# Editing a minibinder against a Microscilla DUF4440 protein

The starting design was an 89-residue minibinder set against a DUF4440 domain-containing protein from Microscilla. All structures and outcomes described here are a structural model's predictions, plausible but untested by experiment.

Target sequence: MNSFKSITGLIIATFLYTLPLHAQRSTQAIQEVTQAIEAFNQAFLTADVIFLDQHLTEEYIHSNSGSALIDKKGWLNYIKKRHTQLKSGQLKVHTYQMTELTVKVYGNSAIANGLITSSGVFRAKKFKSIIRVTQMWVKEKNVWKRAAFHDSKLSK

Starting binder: QSSYGFRSGGNGFDFPWMLNIVLDQAEDLLAELDDEDDDEDDEEDERDLRLYAEMLAEALPDMDPDDRTPQRRQAERVLARLQAALRRR

In silico complex, binder last:
Amino acid sequence: MNSFKSITGLIIATFLYTLPLHAQRSTQAIQEVTQAIEAFNQAFLTADVIFLDQHLTEEYIHSNSGSALIDKKGWLNYIKKRHTQLKSGQLKVHTYQMTELTVKVYGNSAIANGLITSSGVFRAKKFKSIIRVTQMWVKEKNVWKRAAFHDSKLSK
Amino acid sequence: QSSYGFRSGGNGFDFPWMLNIVLDQAEDLLAELDDEDDDEDDEEDERDLRLYAEMLAEALPDMDPDDRTPQRRQAERVLARLQAALRRR
């Protein structure tokens, strides 16, 4: 009688423990990707080429509407020019925010979607931009790296 | 130089995102000028037309001449419209 109750109680308790543990792993991965995105956005703002190089996959794919695909080397060449433009004062970024961030984790991969709103001055002309972005992230050797990026302009 | 993954034009756009912003803003200006009959802020508008035309004229040589993307075609069309608008001034 007591051993049956003990066995049943153990099975129920084991099941309950495994459910919270699985939720913790999924929540942890979402937090890790969110923090990686935030750090990447900060490095982009300052054109930190070393950090960005370290947080892109080697087979990185970057695109938007209307352009050809950009690989890691091409994208990092853009970042080097952005750094020069920031240092010279040709480019000033006043705002750069990601909102509506949604992260879905698939094992060691993740898909992120959000809005990037930005504003500033380029060559004495003010600009504003609102784009919807989809990103793929992969975890390589315990580091989340961006593997793909696509943006589209929102309708005005 | 020519074999590198980046172009030699230091003042041009290499990132299609910024080029898209410039194209969008230039098209808005051109549409605004087409719809208006008066000429308020003519001096500011002429400065903006010149600035956008300069930006696009600098960016096009840095793009692959065999580039058949919609963005390259748009840049060529918008530059031509900017230059035509400047000639009418």

The binder's first helix laid Trp17, Met18 and Ile21 across a largely hydrophobic target patch formed by Phe122, Phe127, Ser129 and Ile131, while the preceding loop reached target Tyr78 and Lys81. The second helix presented Asp48, Glu54 and Glu58 to the target's positively charged Lys125 and Arg123. Around the start of the third helix, binder residues 69 to 71 met the target loop from Gly66 to Ala68.

Each mutant was made from, and compared with, the best binder so far, called the parent sequence.

## Leu51→Ile + Gln71→Arg

Leu51→Ile + Gln71→Arg was predicted to impair binding, and the parent sequence was kept. Leu51 had rested against target Lys125, and Gln71 had shared a main-chain hydrogen bond with target Gly66. The mutant could not be placed reliably on the target. A β-branched residue within a helix or an added positive charge might have been responsible.

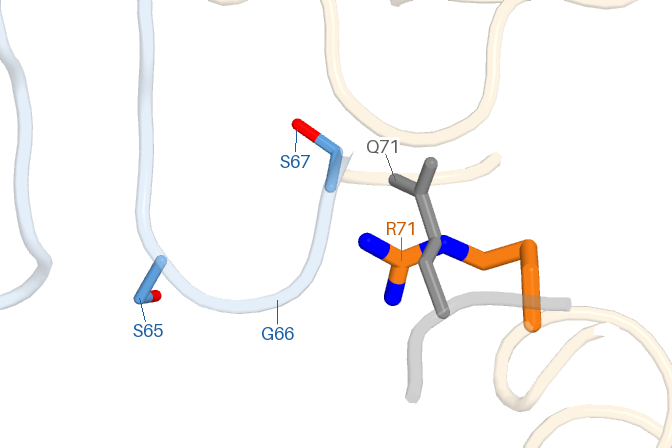
Gln71→Arg beside target Ser65, Gly66 and Ser67, with the old side chain in gray, the new one in orange and target residues in blue. Only one of the repeated predictions is pictured each time, with dashes for its possible hydrogen bonds; the text follows the consensus of the predictions, so the two can differ.

## Phe6→Leu + Gln25→Leu

With Phe6→Leu + Gln25→Leu, the modelled interface deteriorated sharply, and the pair was dropped. Phe6 had only grazed target Asn77, whereas Gln25, in the first helix, had lain against target Phe127 and hydrogen-bonded to the backbone of Lys126. Leucine's side chain cannot make that bond, a plausible cause, although the edits came together and the mutant's position was uncertain.

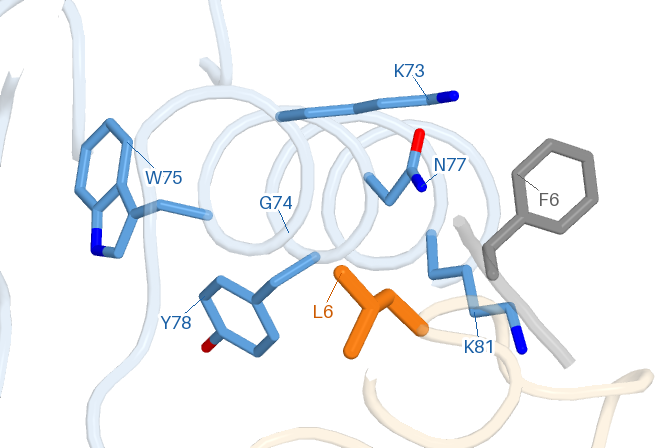
Phe6→Leu, overlaid on the parent's pose, near target Asn77, Tyr78 and Lys81.

## Met55→Gly

Met55→Gly was computed to be strongly unfavorable and was not kept. From the second helix, Met55 had nestled against target Phe122 and Arg123; without it, no dependable arrangement emerged. Glycine probably both emptied that space and loosened the helix.

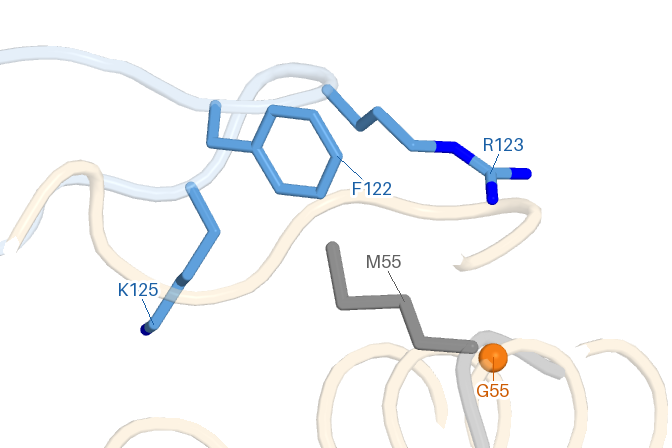
Met55→Gly, overlaid on the parent's pose, with target Phe122, Arg123 and Lys125.

## Gln25→Trp + Asp48→Trp

Predicted binding was reduced by Gln25→Trp + Asp48→Trp, so the parent sequence stayed. The edits replaced the amide bonded to target Lys126 and the second-helix carboxylate paired with target Lys125. Bulky rings were presumably poor substitutes at one or both polar sites, though their own contacts could not be established.

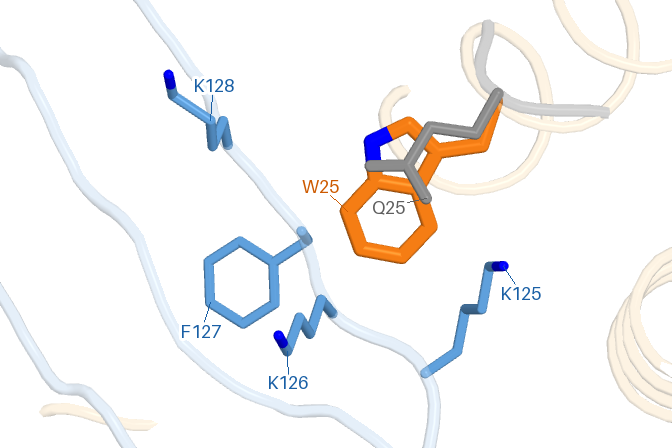
Gln25→Trp, overlaid on the parent's pose, along target Lys125 to Lys128.

## Asp24→Trp + Thr69→Ser

Asp24→Trp + Thr69→Ser was predicted to improve binding, and this mutant became the parent sequence. In the first helix, Asp24 had formed a salt bridge with target Lys153. Trp24 instead lay against both that lysine and target Ile131, as a broad ring can against aliphatic carbons. In the loop, Ser69 still touched target Ser67 and Ala68 but lacked threonine's hydrogen bond to the Gly66 backbone.

Other binder residues shifted too. Pro16 moved from target Ser67 to Tyr78, Trp17 traded its hydrogen bond to target Ser129 for contact with Arg82, and Phe15 left target Trp75. Gln25 gained a hydrogen bond to the target's Lys128 backbone. Added nonpolar burial may have helped, but neither edit can be credited alone.

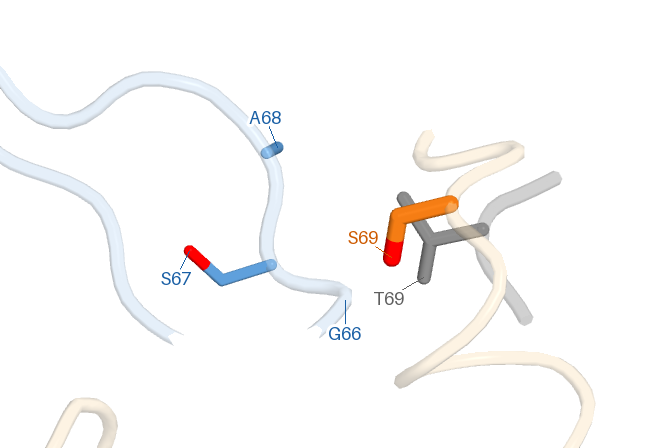
Thr69→Ser beside target Gly66, Ser67 and Ala68.

## Phe15→Asp

With Phe15→Asp, the modelled interface improved greatly, and the edit was carried forward. This loop phenylalanine had been making only glancing contact with target Tyr78, whereas aspartate formed a salt bridge with target Arg82. Binder Asp14 switched its salt bridge from Arg82 to target Lys81, which parted from binder Asp62. An underused ring had apparently given way to a charge suited to this basic target helix.

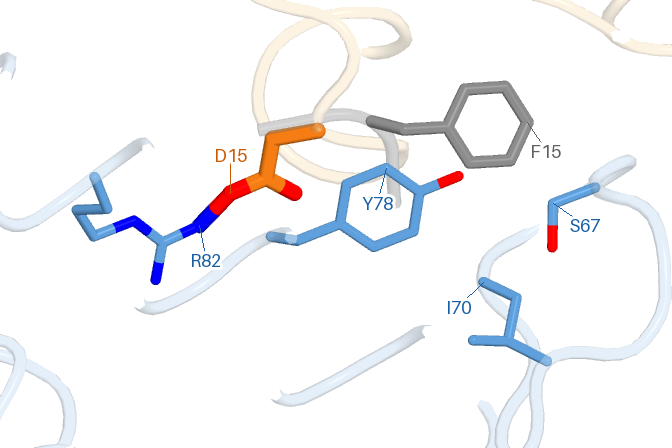
Phe15→Asp among target Ser67, Ile70, Tyr78 and Arg82.

## Asp15→Glu + Gln25→Glu

Asp15→Glu + Gln25→Glu was predicted to be highly deleterious and was discarded. The mutant's contacts were unresolved, but chemistry suggests how such conservative edits could matter. Glutamate's extra length might have upset the salt bridge from position 15 to target Arg82. At position 25, a carboxylate could not donate hydrogen bonds to the target backbone at Lys126 and Lys128 as an amide could.

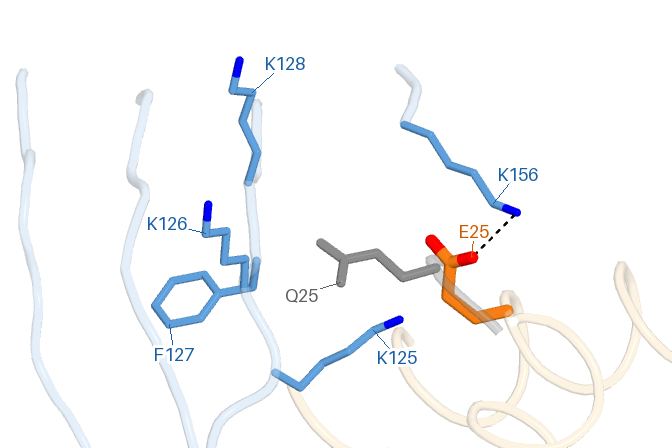
Gln25→Glu near target Lys126, Phe127 and Lys128.

## Glu58→Met

Glu58→Met greatly reduced predicted binding, leaving the parent sequence in place. Glu58, in the second helix, had formed a salt bridge with target Arg123, and the mutant had no well-defined placement. Methionine offers similar reach without the charge, suggesting that the carboxylate was what mattered.

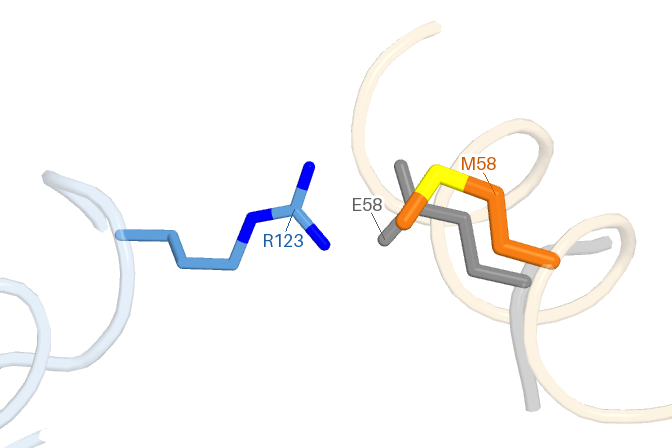
Glu58→Met, overlaid on the parent's pose, beside target Arg123.

## Gln71→Tyr

Gln71→Tyr was computed to be very unfavorable and was rejected. Gln71 had sat against target Gly66 and Ser67, bonded main chain to main chain with Gly66. Tyrosine merely brushed target Asn64. Binder Pro16 and Ser69 also lost contact with target Asn64 and Ser67, respectively, and binder Asn20 lost its hydrogen bond to the target's Ser65 backbone. The ring probably did not fit so close to this loop: even a backbone bond can depend on the side chain beside it.

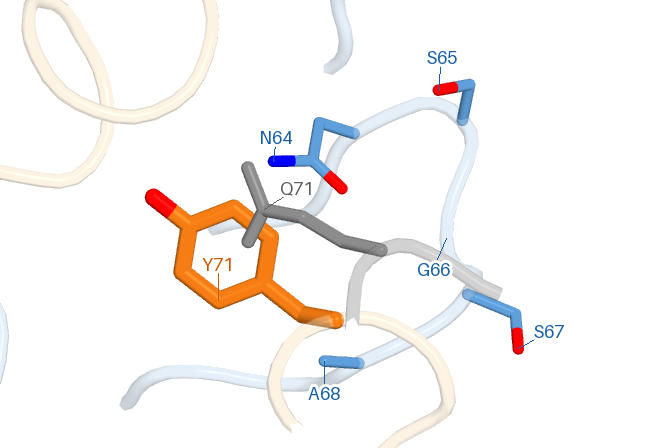
Gln71→Tyr with target residues Asn64 to Ala68.

## Gly9→Glu + Gly12→Asn

Predicted binding was essentially unchanged by Gly9→Glu + Gly12→Asn, and the parent sequence was retained. Gly9 had skimmed target Lys81, and Glu9 found no lasting partner. Asn12 preserved glycine's main-chain hydrogen bond to target Gln85, so neither new loop side chain seemed to add anything.

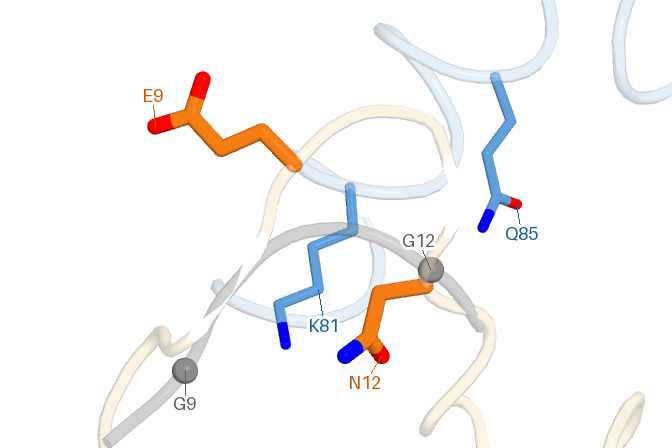
Gly9→Glu + Gly12→Asn with target Lys81 and Gln85.

## Ser3→Arg + Asp14→Pro

Ser3→Arg + Asp14→Pro was predicted to impair binding severely and went no further. Ser3 had lacked a steady target contact, while Asp14 had touched target Tyr78 and paired with Lys81. No trustworthy complex emerged. The lost charge pair, proline's restriction of the loop backbone, or a new arginine near a basic target could each have contributed.

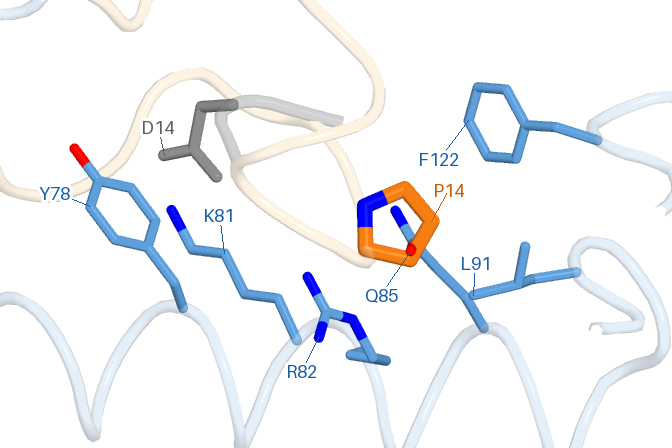
Asp14→Pro, overlaid on the parent's pose, near target Tyr78, Lys81 and Arg82.

## Phe13→Pro + Asp14→Ala

Phe13→Pro + Asp14→Ala was predicted to be beneficial, giving a new parent sequence. Pro13 kept phenylalanine's contact with target Phe122. Ala14 gave up the salt bridge to target Lys81 and the contact with Tyr78, resting against Lys81 and Arg82 instead. Target Arg123 gained a hydrogen bond with the binder's Asn11 backbone and recovered its salt bridge with Glu54, while binder Leu51 left target Lys125.

The charge at position 14 was thus dispensable in this setting. Proline at 13 may have steadied a useful loop shape, although its effect was not isolated.

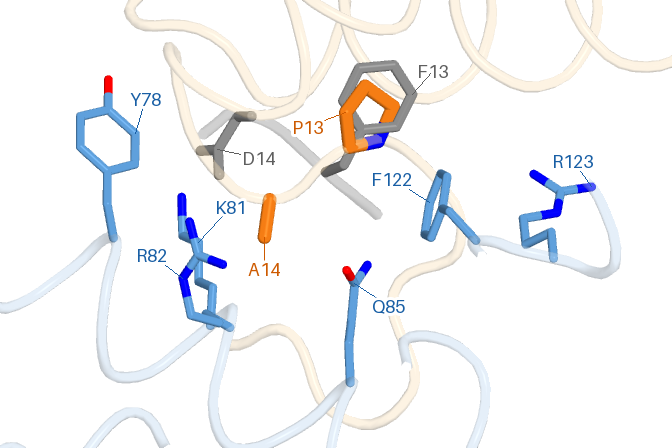
Phe13→Pro + Asp14→Ala with target Lys81, Arg82, Phe122 and Arg123.

## Glu58→Gly

The modelled interface deteriorated markedly with Glu58→Gly, which was not adopted. Glycine removed the acid paired with target Arg123, and the binder's position became uncertain. A more flexible helix may have contributed, but helix-friendly methionine had also fared badly, making the lost charge the simpler explanation.

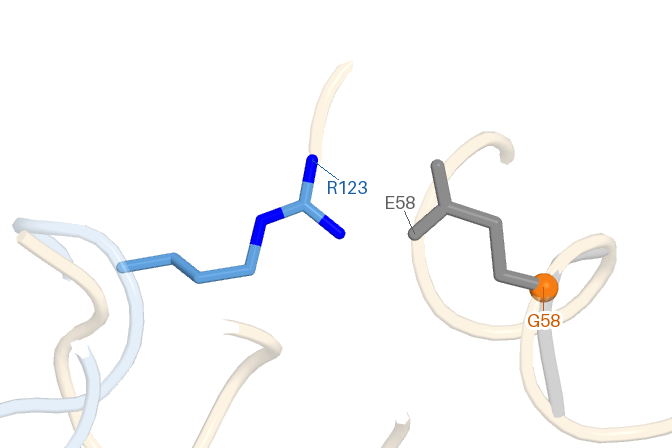
Glu58→Gly, overlaid on the parent's pose, beside target Arg123.

## Asn11→Asp

Asn11→Asp was predicted to be roughly neutral, so the parent sequence stood. Aspartate lost this loop residue's hydrogen bond to target Gln90 but kept its main-chain bond to target Arg123. The Gln90 bond was perhaps worth little, or the added negative charge offset its loss.

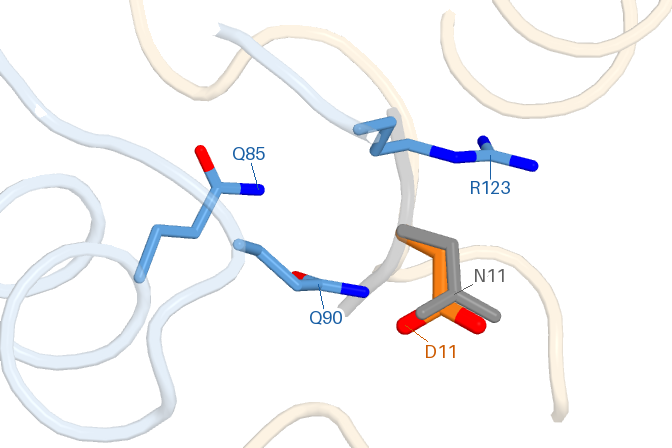
Asn11→Asp near target Gln85, Gln90 and Arg123.

## Trp17→Gly

Predicted binding was drastically reduced by Trp17→Gly, and tryptophan was retained. Its ring had reached from the first helix in among target Phe44, Arg82, Tyr96 and Phe127, an aromatic and cationic setting well suited to an indole. The mutant could not be positioned with confidence, probably because glycine left that pocket vacant and weakened the helix.

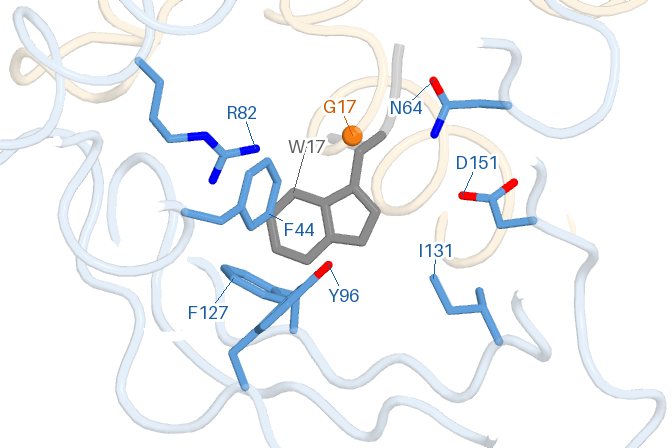
Trp17→Gly, overlaid on the parent's pose, among target Phe44, Arg82, Tyr96 and Phe127.

## Pro13→Trp + Ile21→Ser

Pro13→Trp + Ile21→Ser was computed to be highly unfavorable and was set aside. Pro13 had met target Phe122, and Ile21 had covered target Phe127 and Ser129; their replacements' contacts were indeterminate. Small, polar serine may have left a gap in the helix's hydrophobic face, or tryptophan may have disturbed the loop.

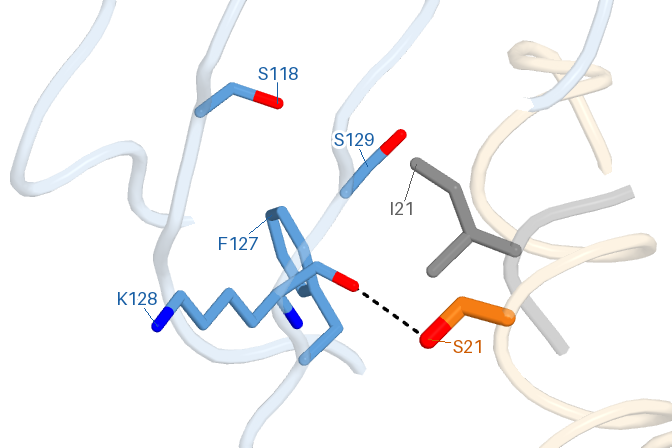
Ile21→Ser near target Ser118, Phe127, Lys128 and Ser129.

## Gln25→Phe

Gln25→Phe was predicted to be strongly deleterious, and the parent sequence remained. The mutant had no reliable placement, and a phenyl ring cannot reproduce glutamine's hydrogen bonds to the target backbone at Lys126 and Lys128. This edit isolated position 25, and it agreed with the paired leucine, tryptophan and glutamate edits in suggesting a need for the amide.

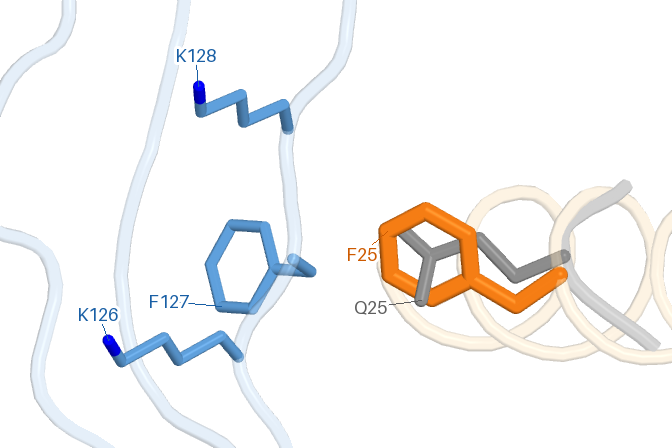
Gln25→Phe, overlaid on the parent's pose, with target Lys126, Phe127 and Lys128.

## The resulting design

The best design carried Phe13→Pro + Asp14→Ala + Phe15→Asp + Asp24→Trp + Thr69→Ser. Its interface was modelled with confidence, and its predicted binding was greatly improved over the start.

Final binder: QSSYGFRSGGNGPADPWMLNIVLWQAEDLLAELDDEDDDEDDEEDERDLRLYAEMLAEALPDMDPDDRSPQRRQAERVLARLQAALRRR

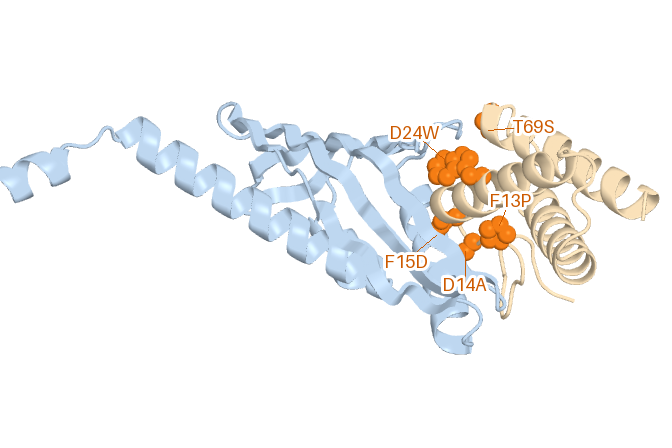
The whole final complex, with the target in pale blue, the binder in pale orange and side chains that differ from the start as orange spheres.

## What this target wants from a binder

The predictions favored a first helix with a large aromatic residue at position 17, flanked by nonpolar Met18 and Ile21 against target Phe127. They also favored glutamine at 25, bonded to the target's strand backbone. Tryptophan at 24, over target Ile131 and Lys153, was favorable when introduced with serine at 69.

Around this core, the model preferred acids facing the target's arginines: binder Asp15 at Arg82 and binder Glu58 at Arg123. It also preferred methionine's nonpolar bulk at 55, against target Phe122. Proline and alanine together suited binder positions 13 and 14, and glutamine at 71 allowed a close backbone approach to target Gly66.

The predictions argued against glycine at 17 or 55, removing the charge at 58, replacing the amide at 25, and tyrosine at 71. Proline at 14 and serine at 21 also warranted caution, though each was seen only alongside another edit.